# Reading a nanobody interface on a PilZ domain protein

The target is a PilZ domain-containing protein from the Parcubacteria group: MNHGDERRKSYRANCNLNVGVSGDGKEVRAESLDISETGFKLRSHRRFVPDTRYELSFTLSPEVANIDCVATVAWINKIDDPDIFLTGFTFSEMSQENLLKIRQFIEEKGNSQDDI

The starting binder is this nanobody: QVQLVESGGGLVQAGGSLRLSCVVSGSVFSDDNMGWYRQAPGKQRELVAAIFGGDITDYVDSVKGRFTISKDNAKKTVYLQMNSLKPEDTADYFCNLRFVGSFGDRVWGQGTQVTVSS

Predicted complex (target, then binder):
């Protein structure tokens, strides 16, 4: 995985969040590897569908209320055998309140892990 | 900056074959997602075939078994081999690139017309 890629437009924090992904009557648990104000990268054993919207649910820390939002699949990468996928999600519907929670989380992680 | 240039479209009889090419200029990674979309007049653009990181391919059902997407990383080129063409395949075909590690950034080509006569 490349870091310092100028094609990335958002600051992001490395993390390890448990994310519920819901769509088409199915629910999948996935692991977030990073987060930014515009999206995040999830690791899962199931492949998500390109260009498709999913409902996401996750908690940034035990002291922060759960975040519910809608995100769209931006890209997919198969990275291991058995099938393990990385999926880039773009937040499509994110409340201003929840965006501020994410921004604060990123700022707090930046104090302990600078990735700029 | 990244640009995509498609070529290889044209007029072909039903049952015939065409090979589309998409040359990428600029900085790209081998894991960037590449795909072909098509748009017939008055219709929405639809995914035809994609090649994702880890060389996973996906196809719309109507072209499975007839079309093959492939890439040549050294030439920065993505191909769509189209066999057993049908009049319903008539459309403008567009190459698309999705930057792995981004959150939604995409690049589109200008398109190449494919016309399949019955």
């Amino acid at each position: 995985m490349n870091h310092g890629d100028e094609r990335r437009k958002s600051y992001r924090a490395n993390c390890n969040l448990n994310v519920g992904v819901s769509g088409d009557g199915k629910e999948v648990r996935a692991e977030s590897l990073d987060i930014s104000e515009t999206g995040f990268k999830l690791r899962s054993h199931r492949r998500f569908v390109p260009d498709t919207r999913y409902e996401l649910s996750f908690t940034l820390s035990p002291e922060v209320a759960n975040i519910d939002c809608v995100a769209t699949v931006a890209w997919i990468n198969k990275i291991d055998d058995p099938d393990i996928f990385l999926t880039g999600f773009t937040f499509s519907e994110m409340s201003q309140e929840n965006l501020l929670k994410i921004r604060q989380f990123i700022e707090e992680k930046g104090n302990s892990q600078d990735d700029i | 900056q990244v640009q995509l240039v498609e070529s290889g479209g044209g007029l072909v009889q039903a049952g015939g074959s065409l090979r589309l090419s998409c040359v990428v200029s600029g900085s790209v990674f081998s894991d960037d997602n590449m795909g072909w979309y098509r748009q017939a007049p008055g219709k929405q653009r639809e995914l035809v075939a994609a090649i994702f990181g880890g060389d996973i391919t996906d196809y719309v059902d109507s072209v499975k078994g007839r079309f093959t997407i492939s890439k040549d990383n050294a030439k920065k080129t993505v191909y769509l081999q189209m066999n057993s063409l049908k009049p319903e395949d008539t459309a403008d075909y567009f190459c698309n690139l999705r930057f792995v590690g981004s959150f939604g950034d995409r690049v589109w080509g200008q398109g190449t017309q494919v016309t399949v006569s019955s």

The site spans the target's strand residues Gly39 to Lys41 and Val73 to Lys78, loop residues such as Arg12 and Pro50, and the nearby Asp51. The nanobody's CDR1 reaches the N-terminal region, CDR2 lies along Ile76 to Lys78, and CDR3 stretches from Asp51 across Trp75 to Arg12.

Numbering is sequential along each chain, with no antibody scheme. Mutations are always in the nanobody, and their contact partners are always in the target. Nothing here is assayed: every structure and every effect on binding is a model's prediction.

## I56L + G101D

What happens when CDR2 gets a leucine and CDR3 an acid? I56L + G101D is predicted to bind better and becomes the current lead. Gly101 offers only a backbone hydrogen bond to target Arg12. Asp101 keeps it and adds salt bridges to Arg8, Arg12 and Lys41, despite the target's acidic Asp34 nearby. Leu56 stays against Phe85, trading Lys78 for Arg47. Charge pairing is a plausible reason, though neither mutation is tried alone.

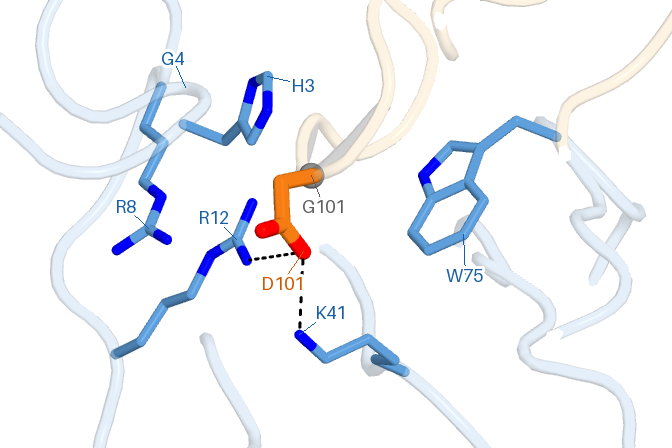
G101D near target Arg8, Arg12 and Lys41, with the old side chain gray, the new one orange and target residues blue. Each close-up shows one of several predicted models, with close polar atoms joined by dashes; the description keeps to bonds found in a majority of the models.

## N33K + L56E

Can two neutral contact residues take charges? N33K + L56E brings a large predicted loss, with no reliable placement on the target. In the current lead, Asn33 of CDR1 rests on Trp75 and hydrogen-bonds to Asn77 and the Ile76 backbone, while Leu56 touches Phe85. Burying either charge beside an aromatic ring could be costly.

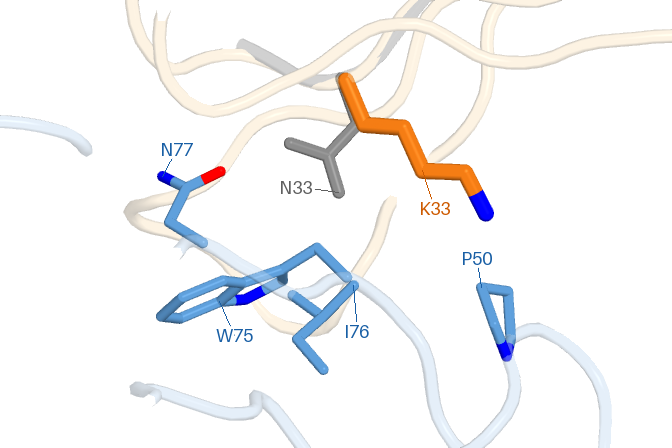
N33K laid onto the earlier design's pose, near target Trp75, Ile76 and Asn77.

## D101F + S102D

What if the CDR3 acid moves one place along? Computed binding goes down sharply with D101F + S102D, and the model cannot settle on a complex. Phenylalanine cannot form the salt bridges of Asp101. The new aspartate replaces a serine whose backbone bonds to target Trp75, and apparently does not compensate.

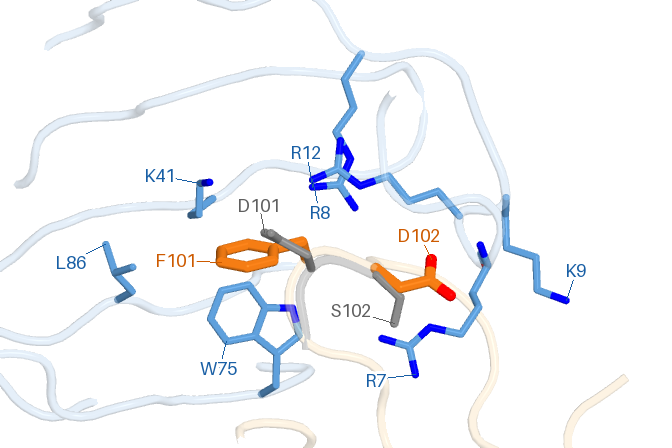
D101F + S102D with target Arg8, Arg12, Lys41 and Trp75.

## G53R + F99Y

How do an arginine in CDR2 and a tyrosine in CDR3 fare? G53R + F99Y scores far below the current lead, with no dependable pose. Gly53 bonds through its backbone to target Asn77 and Lys78, an approach that may leave no room for arginine. Phe99 lies against Arg7, and the effect of its added hydroxyl cannot be separated out.

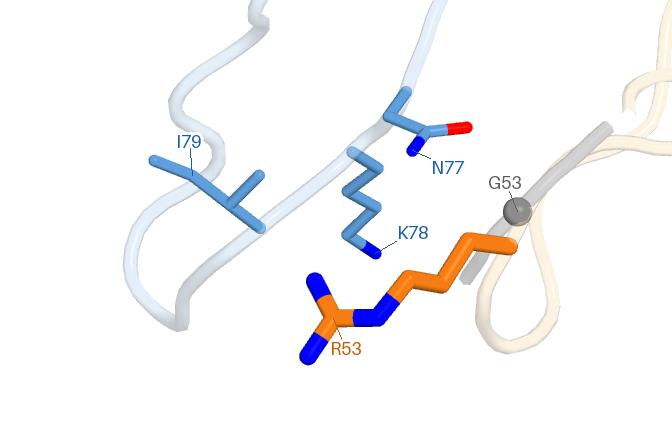
G53R beside target Asn77, Lys78 and Ile79.

## F52L + D58Y

Suppose CDR2 gives up one ring and gains another? F52L + D58Y is a predicted gain, and both mutations are carried forward. Leu52 touches target Pro50 and Ile76 just as phenylalanine does. Position 58 swaps a salt bridge with Arg47 for packing against Val49 and Pro50, a nonpolar surface suited to a ring. The backbone bonds from Gly53 to Ile76 and Gly54 to Asn77, lost in the first round, return, although some CDR1 contacts go.

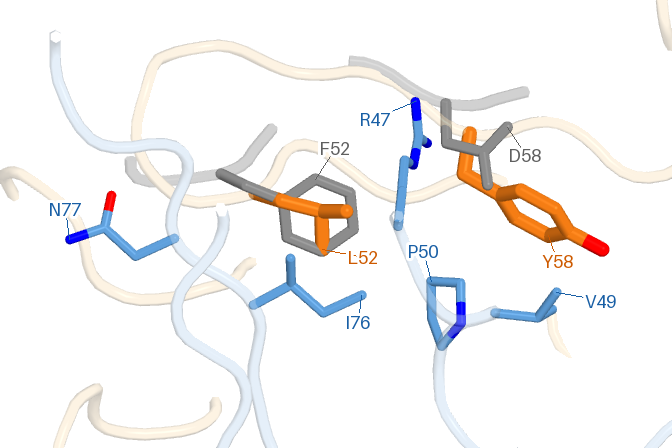
F52L + D58Y with target Arg47, Val49, Pro50 and Ile76.

## V28L + N33Q

Does one extra carbon at each of two CDR1 positions matter? V28L + N33Q is predicted to bind worse. Position 28 has no lasting contact in either form, and Gln33 keeps the asparagine's contacts with target Trp75 and the Ile76 backbone. The contacts do not explain the loss.

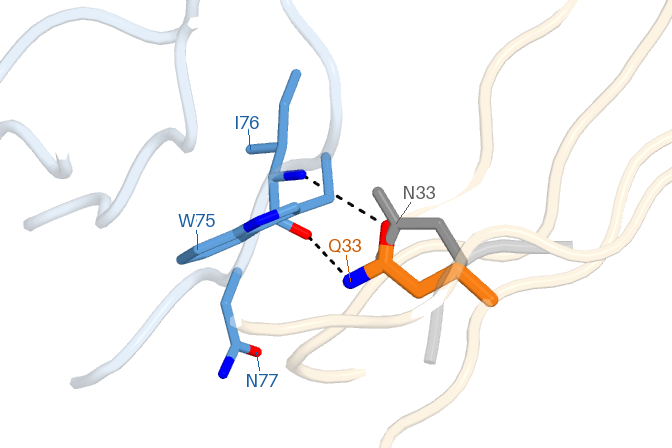
N33Q beside target Trp75, Ile76 and Asn77.

## Y58M + V107T

Can methionine stand in for tyrosine, alongside a threonine in CDR3? Y58M + V107T is expected to hurt badly. Met58 keeps target Pro50 but exchanges Val49 for Arg47, while position 107 makes no persistent contact before or after. A flexible chain may cover this patch less well than a ring, though Thr107 could also affect the nanobody's own loop.

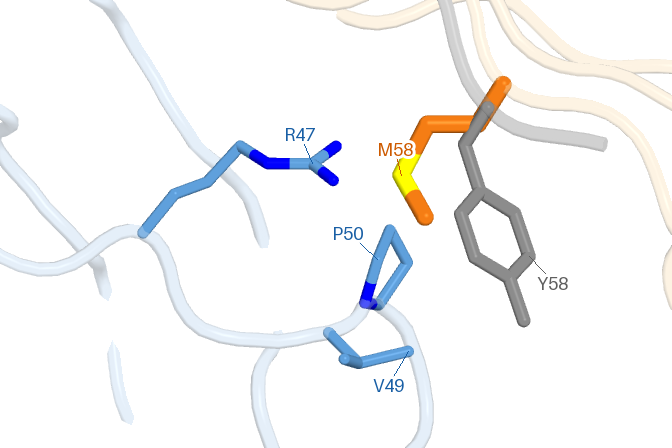
Y58M with target Arg47, Val49 and Pro50.

## G53D + Y58I

What about an acid at 53 and a branched chain at 58? G53D + Y58I is predicted to bind far worse and yields no trustworthy complex. The current lead uses Gly53 for backbone bonds to target Ile76 and Lys78, and Tyr58 to cover Val49 and Pro50. Crowding the first site or undercovering the second could be responsible.

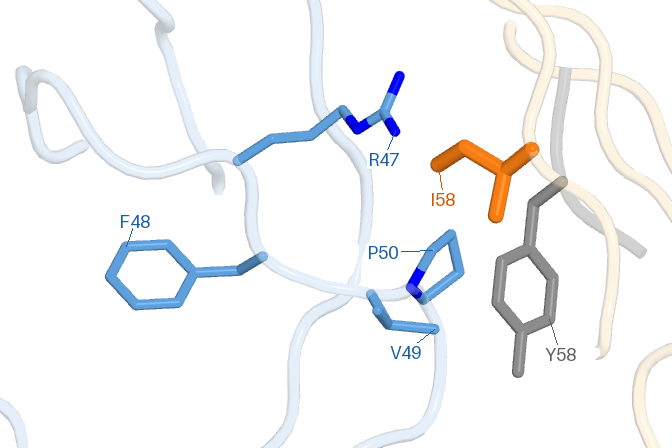
Y58I with target Arg47, Phe48, Val49 and Pro50.

## Y58R + V100A

What follows when position 58 turns basic and position 100 shrinks? Y58R + V100A gives a steep predicted loss, leaving the pose uncertain. Arginine would bring positive charge to the Val49 and Pro50 patch, near the target's own Arg47. Alanine offers Trp75 less nonpolar surface than Val100 does. Either could contribute.

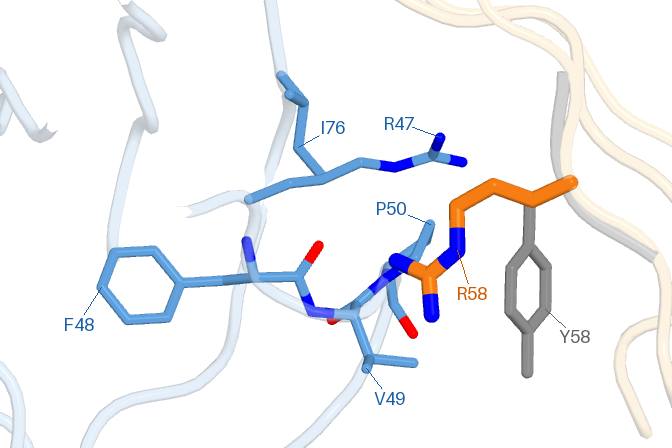
Y58R laid onto the earlier design's pose, near target Arg47, Val49 and Pro50.

## G54A + L56Y

Is there room for more bulk in the CDR2 turn? Computed binding goes down with G54A + L56Y. Tyr56 adds target Lys78 to the leucine's partners, Arg47 and Phe85. However, Ala54 loses the backbone bond to Asn77, Gly53 loses its bonds to Ile76 and Lys78, and Leu52 leaves Pro50. The extra packing seems a poor trade for backbone pairing.

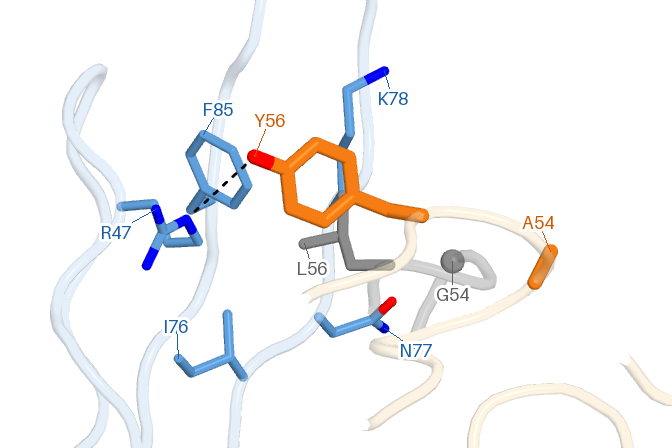
G54A + L56Y with target Arg47, Asn77, Lys78 and Phe85.

## D31K + G54S

How do a CDR1 charge reversal and a CDR2 serine work together? D31K + G54S scores well below the current lead. Position 31 only grazes target Asn77 either way. Ser54 keeps the glycine's backbone bond and adds hydrogen bonds to Asn77 and the Lys78 backbone. Yet Gly53 loses its bond to Lys78 and Asp101 its salt bridge to Arg12, suggesting that local gains can unsettle the wider interface.

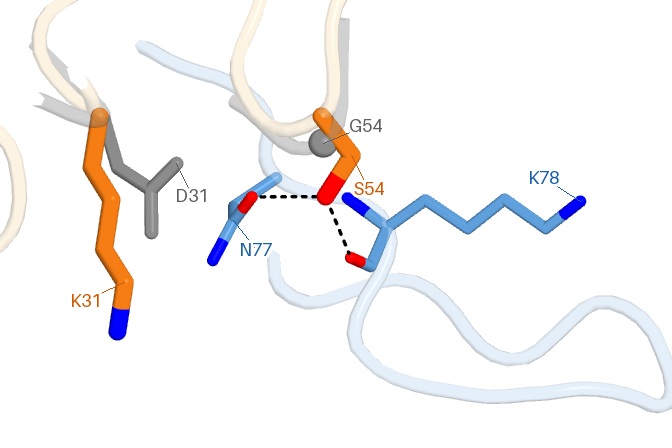
D31K + G54S beside target Asn77 and Lys78.

## F99R + D101W

Will CDR3 take an arginine and a tryptophan? F99R + D101W is expected to hurt greatly, and no convincing pose emerges. Phe99 now only brushes target Trp75, whereas Asp101 pairs with Arg12 and Lys41. Removing that acid while adding positive charge probably suits this basic region poorly.

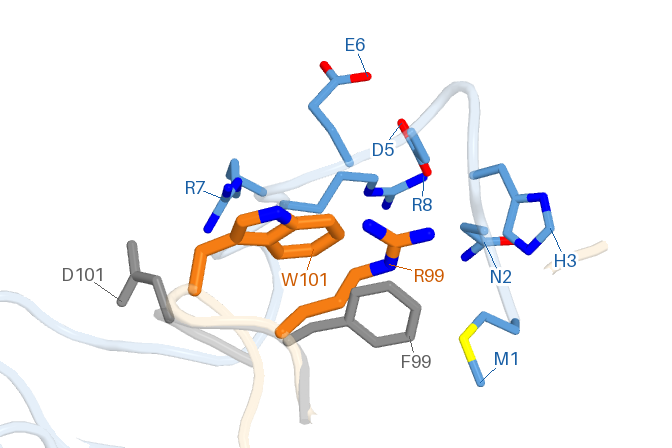
F99R + D101W laid onto the earlier design's pose, near target His3, Arg7 and Arg8.

## L56P + R98K

What do a proline in CDR2 and a lysine in CDR3 do? L56P + R98K leaves predicted binding about level, and the current lead stays. Pro56 touches target Lys78 instead of Arg47 and Phe85. Lys98 retains the salt bridge to Asp51 but lacks the arginine's hydrogen bonds to the Val73 and Ala74 backbone. The charge may be what counts most at 98, unless the two mutations offset each other.

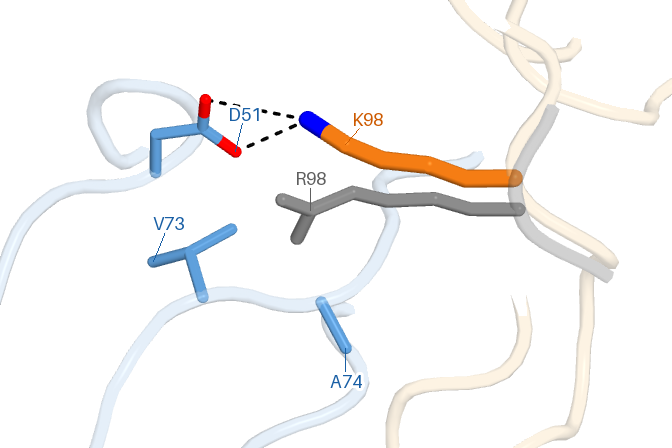
R98K with target Asp51, Val73 and Ala74.

## F99N

Does a residue at the margin of the interface matter? F99N is predicted to bind worse. Both side chains make only glancing contact with target Trp75, but neighbouring Arg98 loses its salt bridge to Asp51. Since this mutation stands alone, a fair inference is that Phe99 helps hold CDR3 in shape.

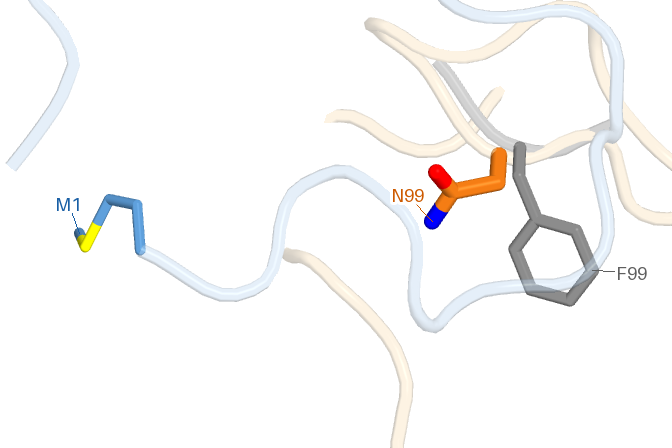
F99N with target Met1.

## R106E

What happens when a salt-bridging arginine becomes an acid? Computed binding goes up with R106E, which joins the current lead. Arg106 in CDR3 pairs with target Asp51, whereas Glu106 has no stable partner, so the contacts do not explain the gain. Arg98 still serves Asp51, and a lower positive charge may suit this arginine-rich site.

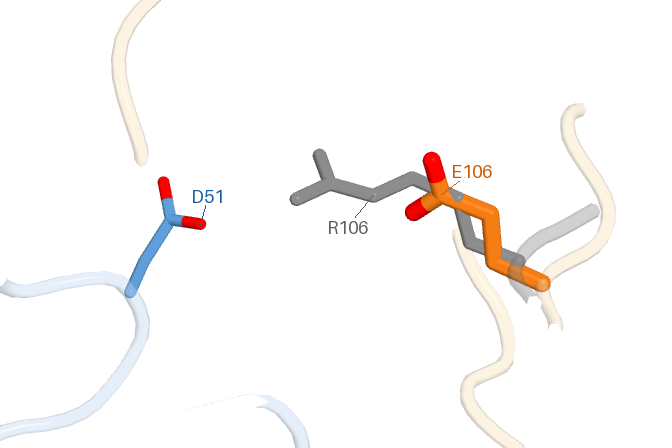
R106E with target Asp51.

## D31S + R98F

Can positions 31 and 98 do without their charges? D31S + R98F brings a heavy predicted loss, with no credible docking arrangement. Asp31 rests against target Asn77, while Arg98 pairs with Asp51 and bonds to the Val73 backbone. Unlike lysine, phenylalanine would leave Asp51 without a positive partner, which is the likelier cause.

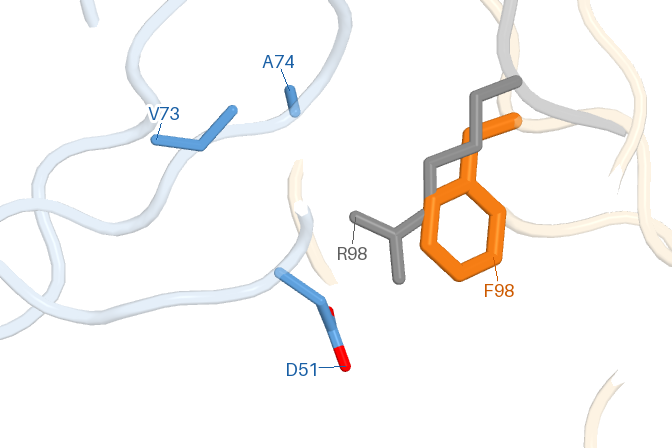
R98F laid onto the earlier design's pose, near target Asp51, Val73 and Ala74.

## F103P

How does proline fare at the tip of CDR3? F103P is predicted to bind much worse. Phe103 nestles against target Arg12, Ser36, Thr38, Gly39 and Phe40, with a backbone bond to Thr90. Pro103 touches only Arg12 and Trp75. Asp101 also loses its salt bridge to Arg12, and Ser102 its bond to Trp75. The aromatic residue appears to anchor the loop, though proline's rigid backbone may add to the damage.

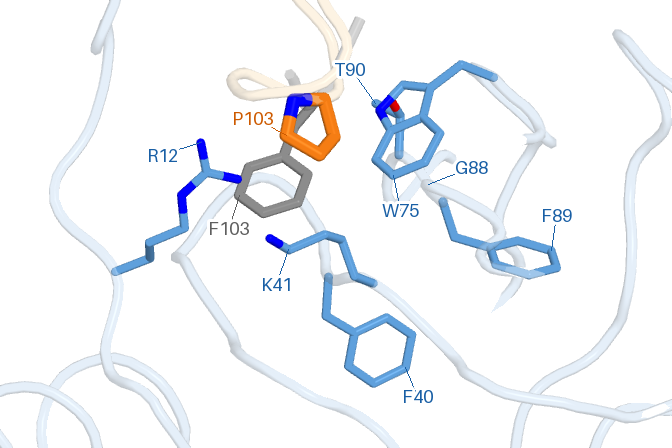
F103P with target Arg12, Phe40, Trp75 and Thr90.

## F29S + G53A

What if CDR1 loses a ring and CDR2 gains a methyl group? F29S + G53A is expected to hurt. Ser29 gives up the phenylalanine's contacts with target His3, Gly4 and Arg7. Ala53 touches Asn77 but loses the backbone bonds to Ile76 and Lys78, and Gly54 loses its bond too. Even a methyl may be too much here, although Ser29 could share the blame.

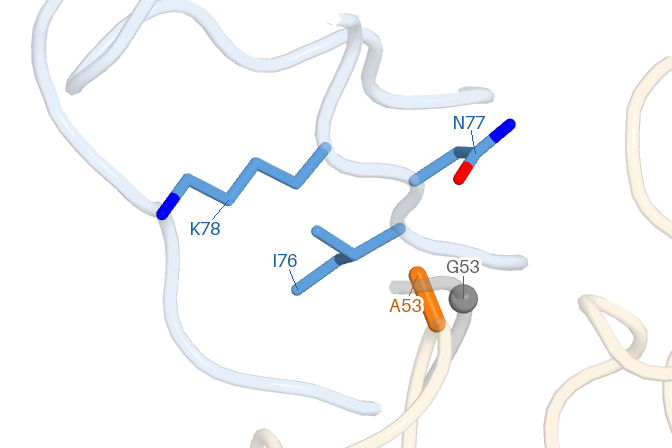
G53A beside target Ile76, Asn77 and Lys78.

## D32T + L52Y

How does a tyrosine at 52 do, together with a threonine in CDR1? D32T + L52Y scores below the current lead. Position 32 has no sustained contact in either form. Tyr52 keeps target Pro50 and Ile76 and adds packing and a hydrogen bond with Arg47, but Gly53 loses its backbone bonds. The larger side chain may push the turn away from the target strand.

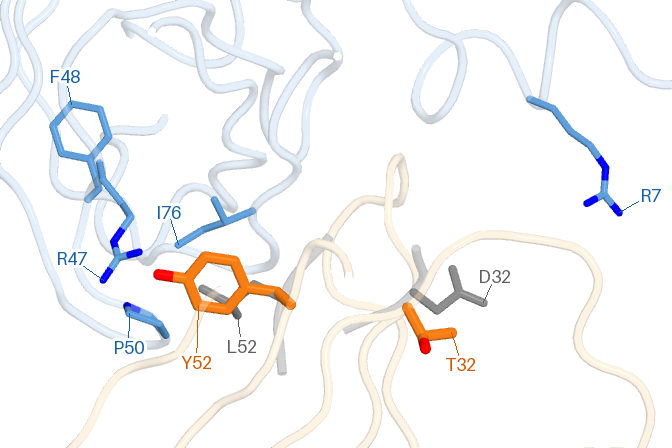
D32T + L52Y with target Arg7, Arg47, Pro50 and Ile76.

## The resulting design

The best design overall carries F52L + I56L + D58Y + G101D + R106E. It is predicted to bind far better than the start, with moderate confidence in the modelled interface.

Its sequence is: QVQLVESGGGLVQAGGSLRLSCVVSGSVFSDDNMGWYRQAPGKQRELVAAILGGDLTYYVDSVKGRFTISKDNAKKTVYLQMNSLKPEDTADYFCNLRFVDSFGDEVWGQGTQVTVSS

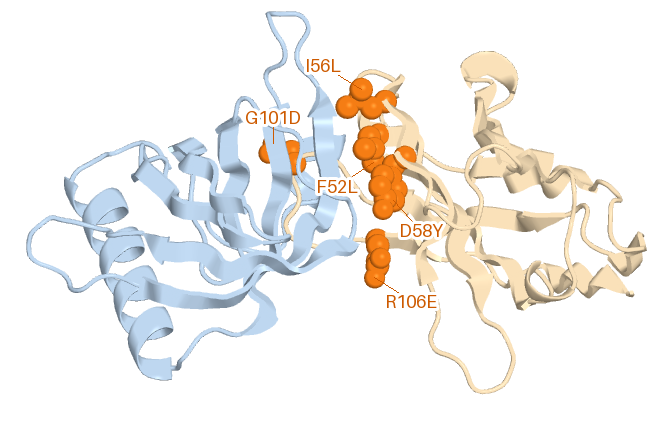
The whole final complex, with the target pale blue, the binder pale orange and side chains that differ from the start as orange spheres.

## What this target wants

In CDR3, the predictions favor phenylalanine at 103 against the target's Ser36 to Phe40 stretch, an acid at 101 facing Arg12 and Lys41, and a positive residue at 98 for Asp51. They also favor Phe99 over asparagine, perhaps as loop support, and glutamate over arginine at 106. The clearest evidence concerns 99, 103 and 106, each mutated alone.

In CDR2, they favor glycines at 53 and 54, whose backbones bond to target Ile76 through Lys78, a compact nonpolar residue at 52, and tyrosine at 58 over Val49 and Pro50. Position 56 seems more tolerant. The binder's Asn33 and Val100 against Trp75, and Phe29 against the N-terminal helix, appear worth keeping.

The predictions argue against crowding the CDR2 turn, placing charges on nonpolar patches, removing the charges at 98 or 101, and putting proline at 103. They also warn against trading backbone pairing for extra side-chain contacts.